User: The target is a Sel1 repeat family protein from Ralstonia.

Target sequence: MSSCVSGSKATDPIEQAWQLVDNGDIRKAYELLAPLLAEGVPAAEFLYSRFSFSDVESIDQFEARSIRLLRSASAAGYAPALHALAVHYDMGDVVNRDPCEASRLFRAAAEAGHPKAMLAHGLDLFYGSNGMVKNEERGLFLVGRAADEGVEGAQEVFERVSAFMRKQ

Starting minibinder: MTKDEFKALMKSLAEKYDNWGALKFFIREAAEAYEAEGNTDAPEVVEEVYAVVKESFRLKRLNGEGR

Predicted structure:
Amino acid sequence: MSSCVSGSKATDPIEQAWQLVDNGDIRKAYELLAPLLAEGVPAAEFLYSRFSFSDVESIDQFEARSIRLLRSASAAGYAPALHALAVHYDMGDVVNRDPCEASRLFRAAAEAGHPKAMLAHGLDLFYGSNGMVKNEERGLFLVGRAADEGVEGAQEVFERVSAFMRKQ
Amino acid sequence: MTKDEFKALMKSLAEKYDNWGALKFFIREAAEAYEAEGNTDAPEVVEEVYAVVKESFRLKRLNGEGR
């Protein structure tokens, strides 16, 4: 009872910045983010990793800045950044492809509660891939958790993986 | 299925799923089925599709999906 969160959403600069970006008002979004970026606030770093001013940055400059911000926010344990950085490494997008690094980041993001990372990490555990020690039961559990959280496609994956286990 | 039908399936999966884990799972499943039909060009086709899928997912990230 030491803190009340009612009304905080209306005054939350991160949530306001997300709404501004959604509406195309990225200059106003940046104005809200600038002091938080100076402090290294992970949620601000993550949000600013997702948009650019094309009259100020090239695409290459944006992508480099985006990766730097994701790395900074990930070092702080911020689950959305951990998940986004993991995808970059798994795909080899902007960074050299590194599935083992991706798997470690998916694990960290899943442990921090990121539902899409639970699906990815769960599959690495189920198959024992990308440096994970195979654990079918834990893997299936995490896929099921992702499905319970509403991750698109996770229920279908759960059903396919469950069926595969029963035929073994 | 034909090579073109396989490519179309993969593109539709990339549009359907908003996360890399599910998409990667179903791409692997479809590629295995394509190979099982005796198609020897599956690795080449998968790489072509993978490039298209990666760009689609990159655009979804840049559009601010997922908070």

Advisor: All structures and binding outcomes here are predicted rather than measured.

User: How does Tyr50Arg/Arg61Lys/Gly64Ala compare with the start?

Advisor: It is predicted to be harmless but no better, so the start remains the running best. Binder Arg50 rests against target Arg97, which the tyrosine only grazed. Lys61 trades a salt bridge to target Asp93 for hydrogen bonds to target Ser66 and His88, and Ala64 meets target Phe51.

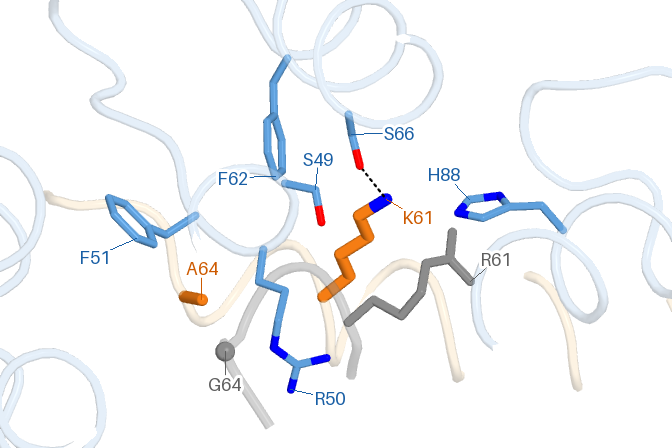
Arg61Lys and Gly64Ala near target Phe51, Ser66 and His88, with old side chains gray, new ones orange and target residues blue. Here and below, any dashes link polar atoms that lie close in one sampled model; a bond that most other predictions lack is treated as absent in the text.

User: What about Tyr17Phe?

Advisor: Predicted affinity is about the same, and Tyr17 stays. Either ring lies against target Glu152 and Gly153. Removing the hydroxyl costs a hydrogen bond to target Glu156, which apparently matters little.

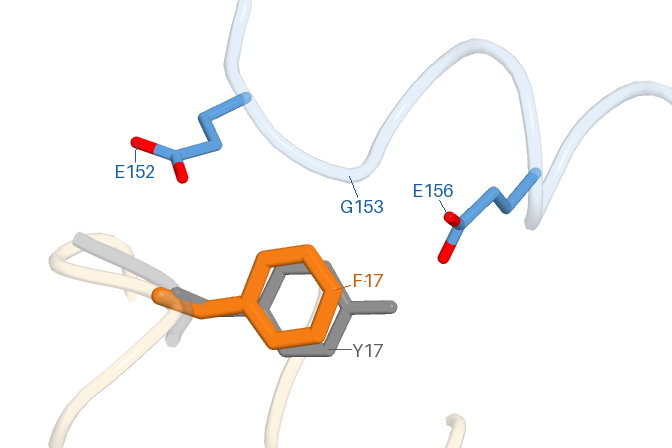
Tyr17Phe beside target Glu152, Gly153 and Glu156.

User: And Lys24Ile/Glu29Arg/Arg61Met?

Advisor: This variant is inferior by the score. The original residues form salt bridges with target Asp90, Arg160 and Asp93, respectively, and all are lost. Met61 finds target Val87 and Arg50 instead, which seems too little to replace the paired charges.

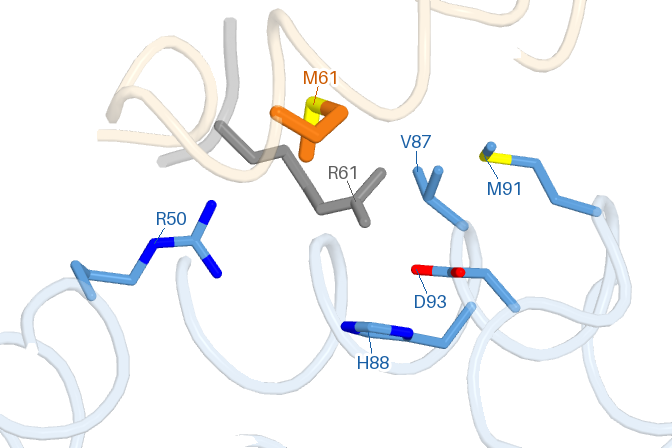
Arg61Met among target Arg50, Val87, His88 and Asp93.

User: What does Phe26Ile/Arg58Ile do?

Advisor: It is expected to reduce affinity sharply. Phe26, in the binder's second helix, covers target Glu156 and Val157, whereas the smaller isoleucine makes no lasting contact. In the third helix, Ile58 touches target Asp93 but cannot keep arginine's salt bridge to target Glu63. Either loss could be responsible.

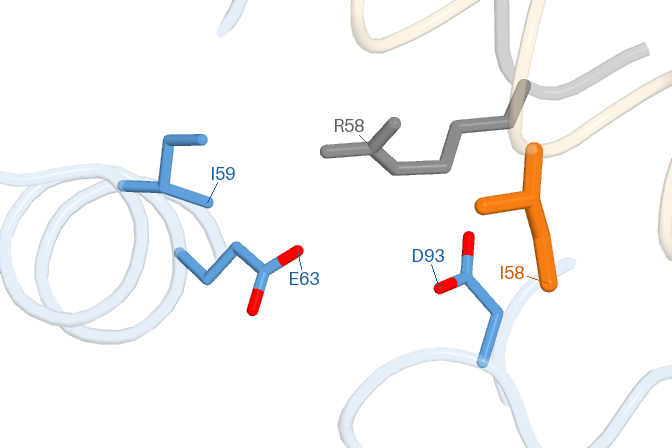
Arg58Ile with target Ile59, Glu63 and Asp93.

User: How does Lys24Arg/Phe25Leu/Arg58Leu fare?

Advisor: The combination is predicted to be very damaging. Arg24 still pairs with target Asp90 and adds target Asp124, so suspicion falls on the other substitutions. Phe25 spans target Leu123, Val157, Arg160 and Val161, while leucine reaches only Tyr127 and Val157 there. Leu58 forfeits the bridge to target Glu63.

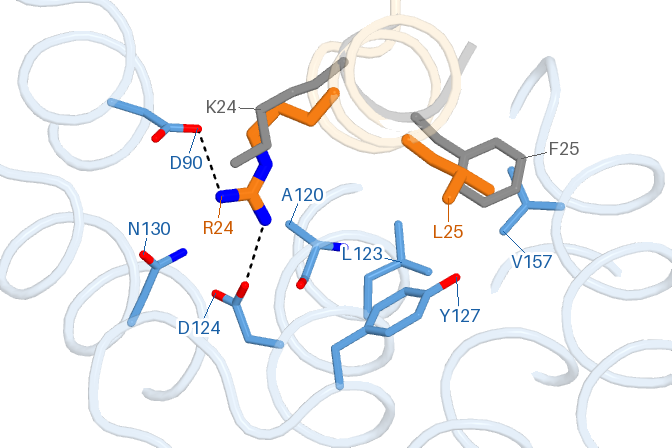
Phe25Leu and Lys24Arg near target Asp90, Leu123, Asp124, Tyr127 and Val157.

User: What about Tyr50Arg alone?

Advisor: It is superior by the score and becomes the running best. From the binder's third helix, arginine makes fuller contact with target Arg97 than tyrosine does, but both are positive, so the contacts do not readily explain the gain. The result suggests that Arg61Lys/Gly64Ala offset this benefit in the first variant.

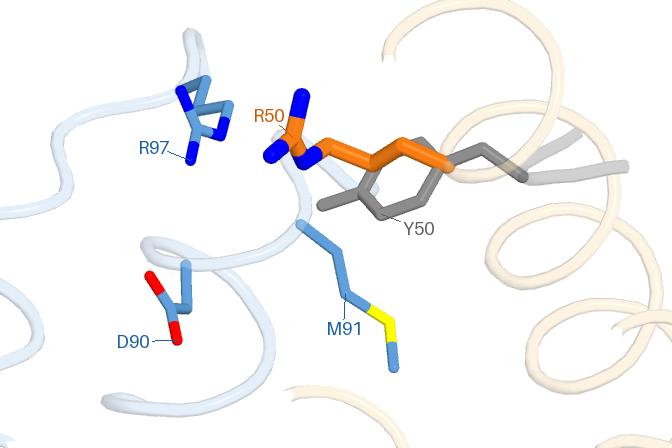
Tyr50Arg beside target Asp90, Met91 and Arg97.

User: What happens with Asp18Ser?

Advisor: It is predicted to be tolerated, without gain, and is not kept. In the loop after the binder's first helix, Asp18 pairs with target Lys116 but sits near the negative target Glu152. Serine hydrogen-bonds to that glutamate instead, so losing an attraction may balance relieving a repulsion.

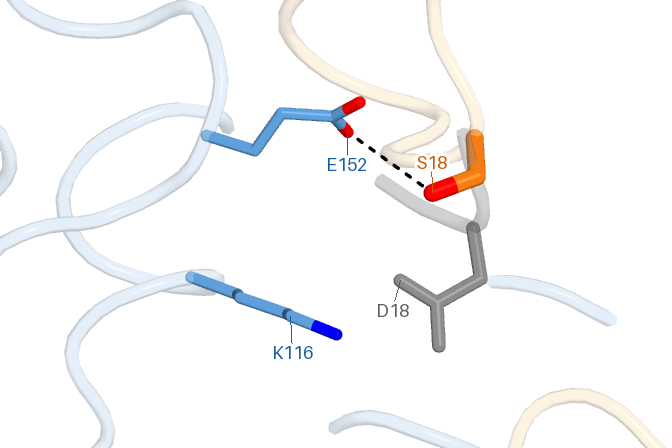
Asp18Ser with target Lys116 and Glu152.

User: And Lys11Leu/Gly66Glu?

Advisor: This variant is level by the score, leaving the running best unchanged. Binder position 11 has no stable target contact with either side chain. Glu66, in the binder's tail, gains a salt bridge to target Arg50, but binder Arg61 loses its bridge to target Glu63, perhaps cancelling the benefit.

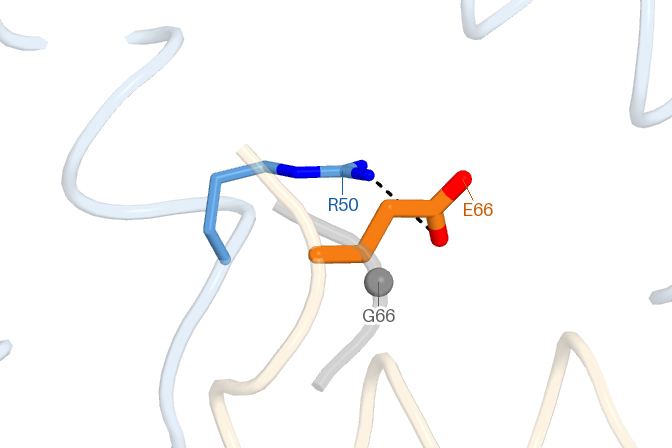
Gly66Glu beside target Arg50.

User: What if the pair is Asp18Ser/Gly66Glu?

Advisor: Expected affinity hardly moves, and neither is adopted. Ser18 again bonds to target Glu152 at the expense of the bridge to target Lys116. Glu66 pairs with target Arg50, which glycine only brushes, yet these contacts bring no evident net advantage.

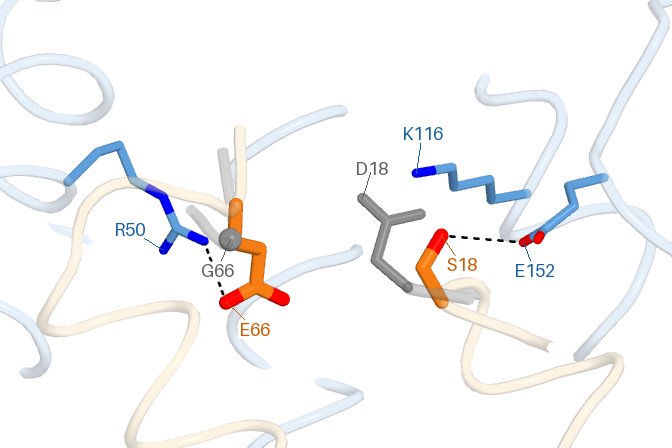
Asp18Ser and Gly66Glu with target Arg50, Lys116 and Glu152.

User: How about Asp18Ser/Asn19Asp/Gly66Glu?

Advisor: This is expected to enhance affinity, and all three enter the running best. Ser18 and Glu66 keep the partners just described, while Asp19 settles against target Val151 in place of asparagine's hydrogen bond to the backbone of target Glu152. Only Asn19Asp separates this variant from the previous one, so it makes the difference in this background. It may usefully restore a negative charge near target Lys116.

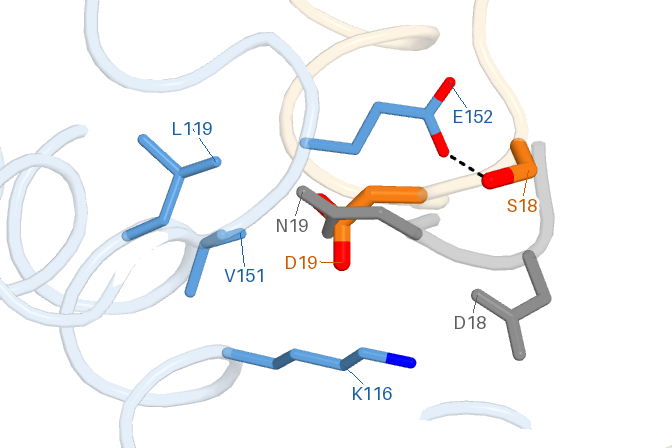
Asn19Asp and Asp18Ser near target Lys116, Val151 and Glu152.

User: What does Phe26Asp/Arg50Glu do?

Advisor: It is far inferior by the score. Asp26 can pair with target Arg160, but it removes the ring covering target Glu156 and Val157 and puts a like charge beside that glutamate. Binder Glu50 loses touch with target Arg97 despite its opposite charge. Charge pairing seems a poor substitute for the lost packing.

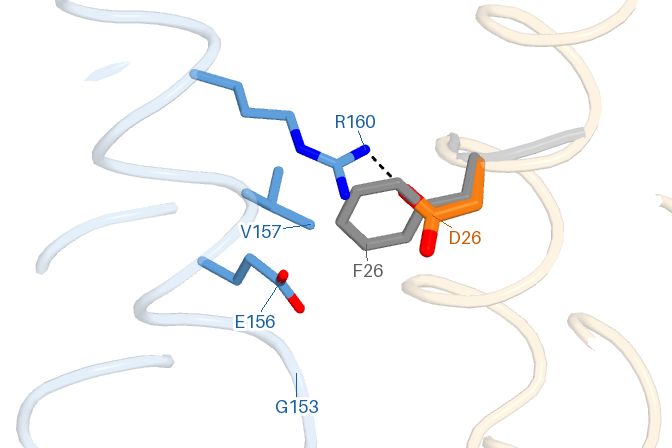
Phe26Asp among target Glu156, Val157 and Arg160.

User: And Phe25Arg/Phe26Val?

Advisor: The pair is predicted to be severely harmful, and no reliable bound arrangement emerges, so new contacts cannot be described. The phenylalanines normally cover a largely nonpolar target patch including Leu123, Tyr127, Val157 and Val161. A charged residue and a small branched one probably cannot fill it.

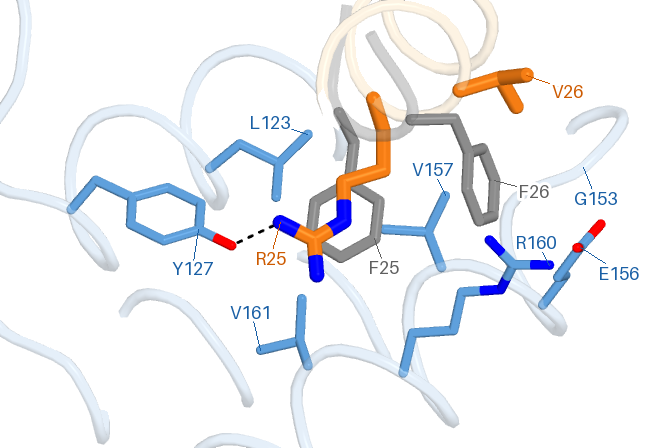
Phe25Arg and Phe26Val with target Leu123, Tyr127, Val157, Arg160 and Val161.

User: What about Lys24His?

Advisor: This single substitution is expected to reduce affinity greatly. Binder Lys24 lies along target Asp90 and forms a salt bridge with it, while histidine, shorter and mostly uncharged, scarcely reaches it. New bridges elsewhere, to target Glu156 and Lys116, do not compensate, which suggests that the lysine is an anchor.

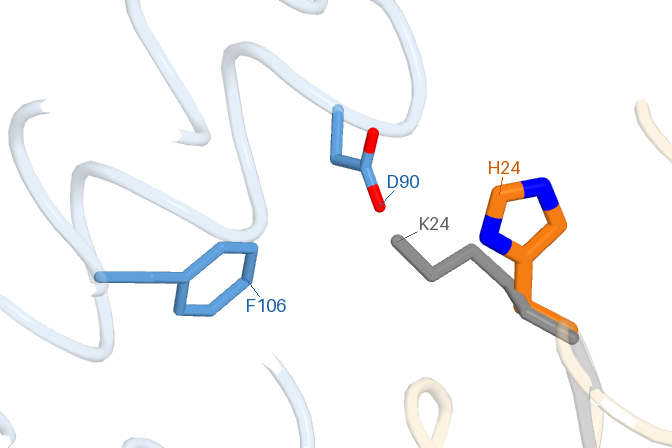
Lys24His near target Asp90 and Phe106.

User: How does Leu62Ala/Glu66Gly fare?

Advisor: It is predicted to be harmful. Binder Leu62 makes hydrophobic contact with target Ile59 and Phe62, and alanine retains only the isoleucine. Gly66 gives up the bridge to target Arg50. Their shares of the loss cannot be separated.

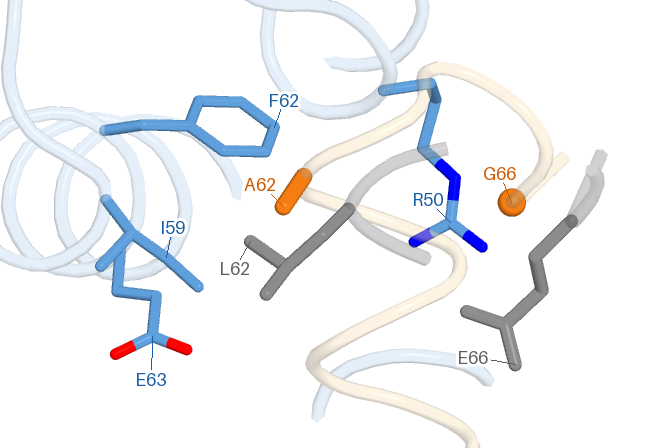
Leu62Ala and Glu66Gly with target Arg50, Ile59 and Phe62.

User: What happens with Phe6Leu/Pro43Glu?

Advisor: The pair is predicted to be advantageous and joins the running best. Neither position holds a steady target contact before or after, so the interface offers no explanation. They lie in the binder's first and third helices and might improve its own fold.

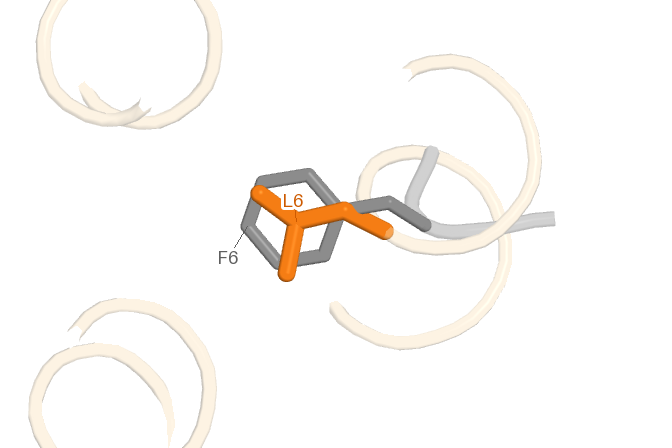
Phe6Leu in the binder, with no target residue close enough to draw.

User: And Lys54Tyr?

Advisor: By the score it is inferior. Lys54, in the binder's third helix, lies against target Met91 and Asp93, and tyrosine keeps only the methionine. Binder Phe57 and Arg61 also lose contact with target Val87 and Phe62, respectively, so the bulky ring may unsettle its neighbours.

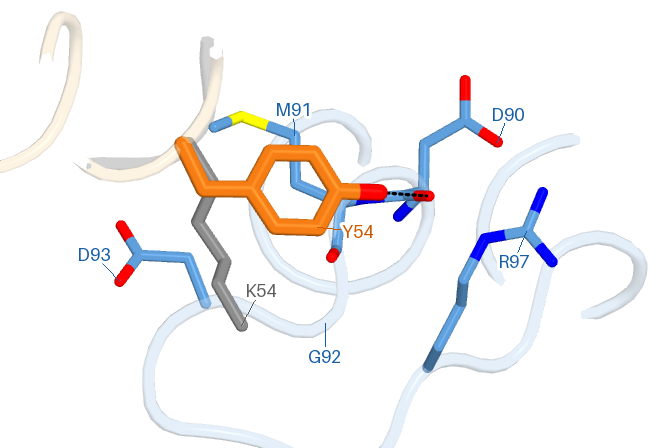
Lys54Tyr beside target Met91 and Asp93.

User: What does Glu66Asp do?

Advisor: It is predicted to be harmless, with no gain, so the running best stands. The shorter acid preserves the salt bridge to target Arg50 and adds a backbone hydrogen bond to it, apparently worth little alone.

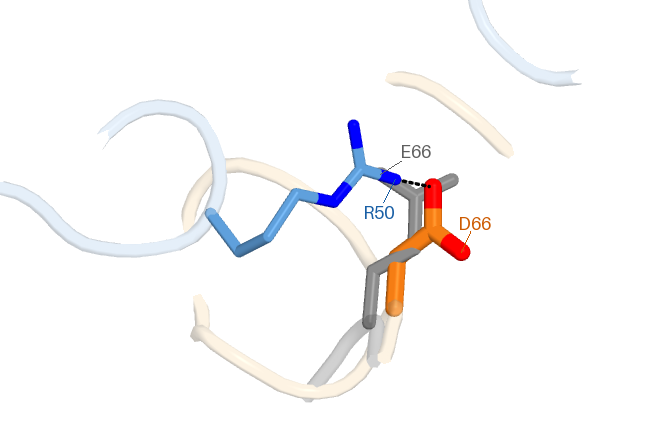
Glu66Asp beside target Arg50.

User: What about Lys11Leu/Glu66Asp?

Advisor: This variant is superior by the score, and both substitutions are kept. Asp66 holds target Arg50 as just described, and binder Arg61 regains its bridge to target Glu63. Comparison with Glu66Asp alone points to Leu11, although it makes no steady target contact and brought no gain alongside Gly66Glu. Its effect is probably indirect and dependent on the surrounding sequence.

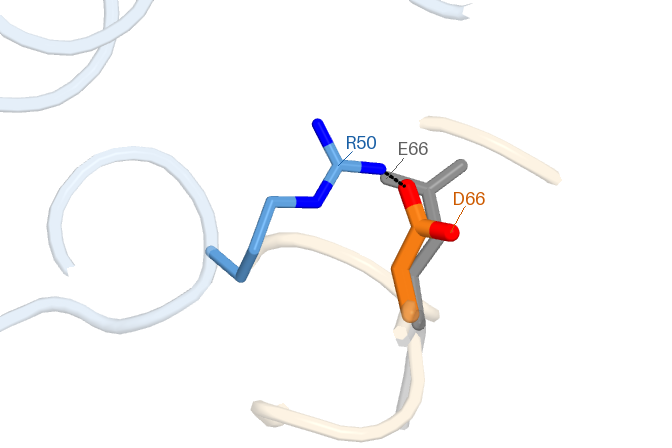
Glu66Asp in this variant, with target Arg50.

User: Which design is best overall?

Advisor: That last variant, which is far superior to the start by the score. It carries Phe6Leu/Lys11Leu/Asp18Ser/Asn19Asp/Pro43Glu/Tyr50Arg/Gly66Asp, and its interface is predicted with confidence.

Final sequence: MTKDELKALMLSLAEKYSDWGALKFFIREAAEAYEAEGNTDAEEVVEEVRAVVKESFRLKRLNGEDR

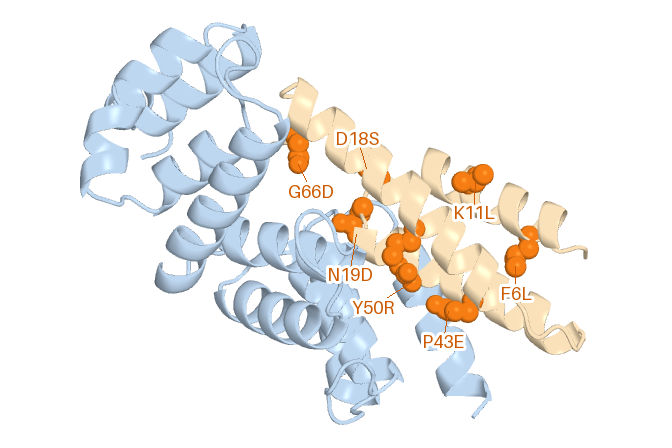
The final complex, with the target pale blue, the binder pale orange and side chains that differ from the start as orange spheres.

User: What does this target want from a binder?

Advisor: The predictions favor large aromatic residues at binder positions 25 and 26, over the target patch around Val157, and a long, positive side chain at 24 for target Asp90. Binder Trp20 and Phe57 cover target Val87 and Met91, though no variant tests them.

Along the binder's third helix, they favor Arg50, a flexible Lys54, arginines at 58 and 61 facing the target's acidic Glu63 and Asp93, and a leucine-sized hydrophobe at 62. In the binder's loops, they favor Ser18 together with Asp19, and an acid at 66 for target Arg50, while position 17 accepts tyrosine or phenylalanine. Away from the interface, they favor Leu6 with Glu43, and Leu11 alongside Asp66.

They disfavor histidine at 24 and tyrosine at 54. On the evidence of combined substitutions, they also disfavor shrinking or charging the phenylalanines at 25 and 26, or replacing salt-bridging residues with nonpolar ones.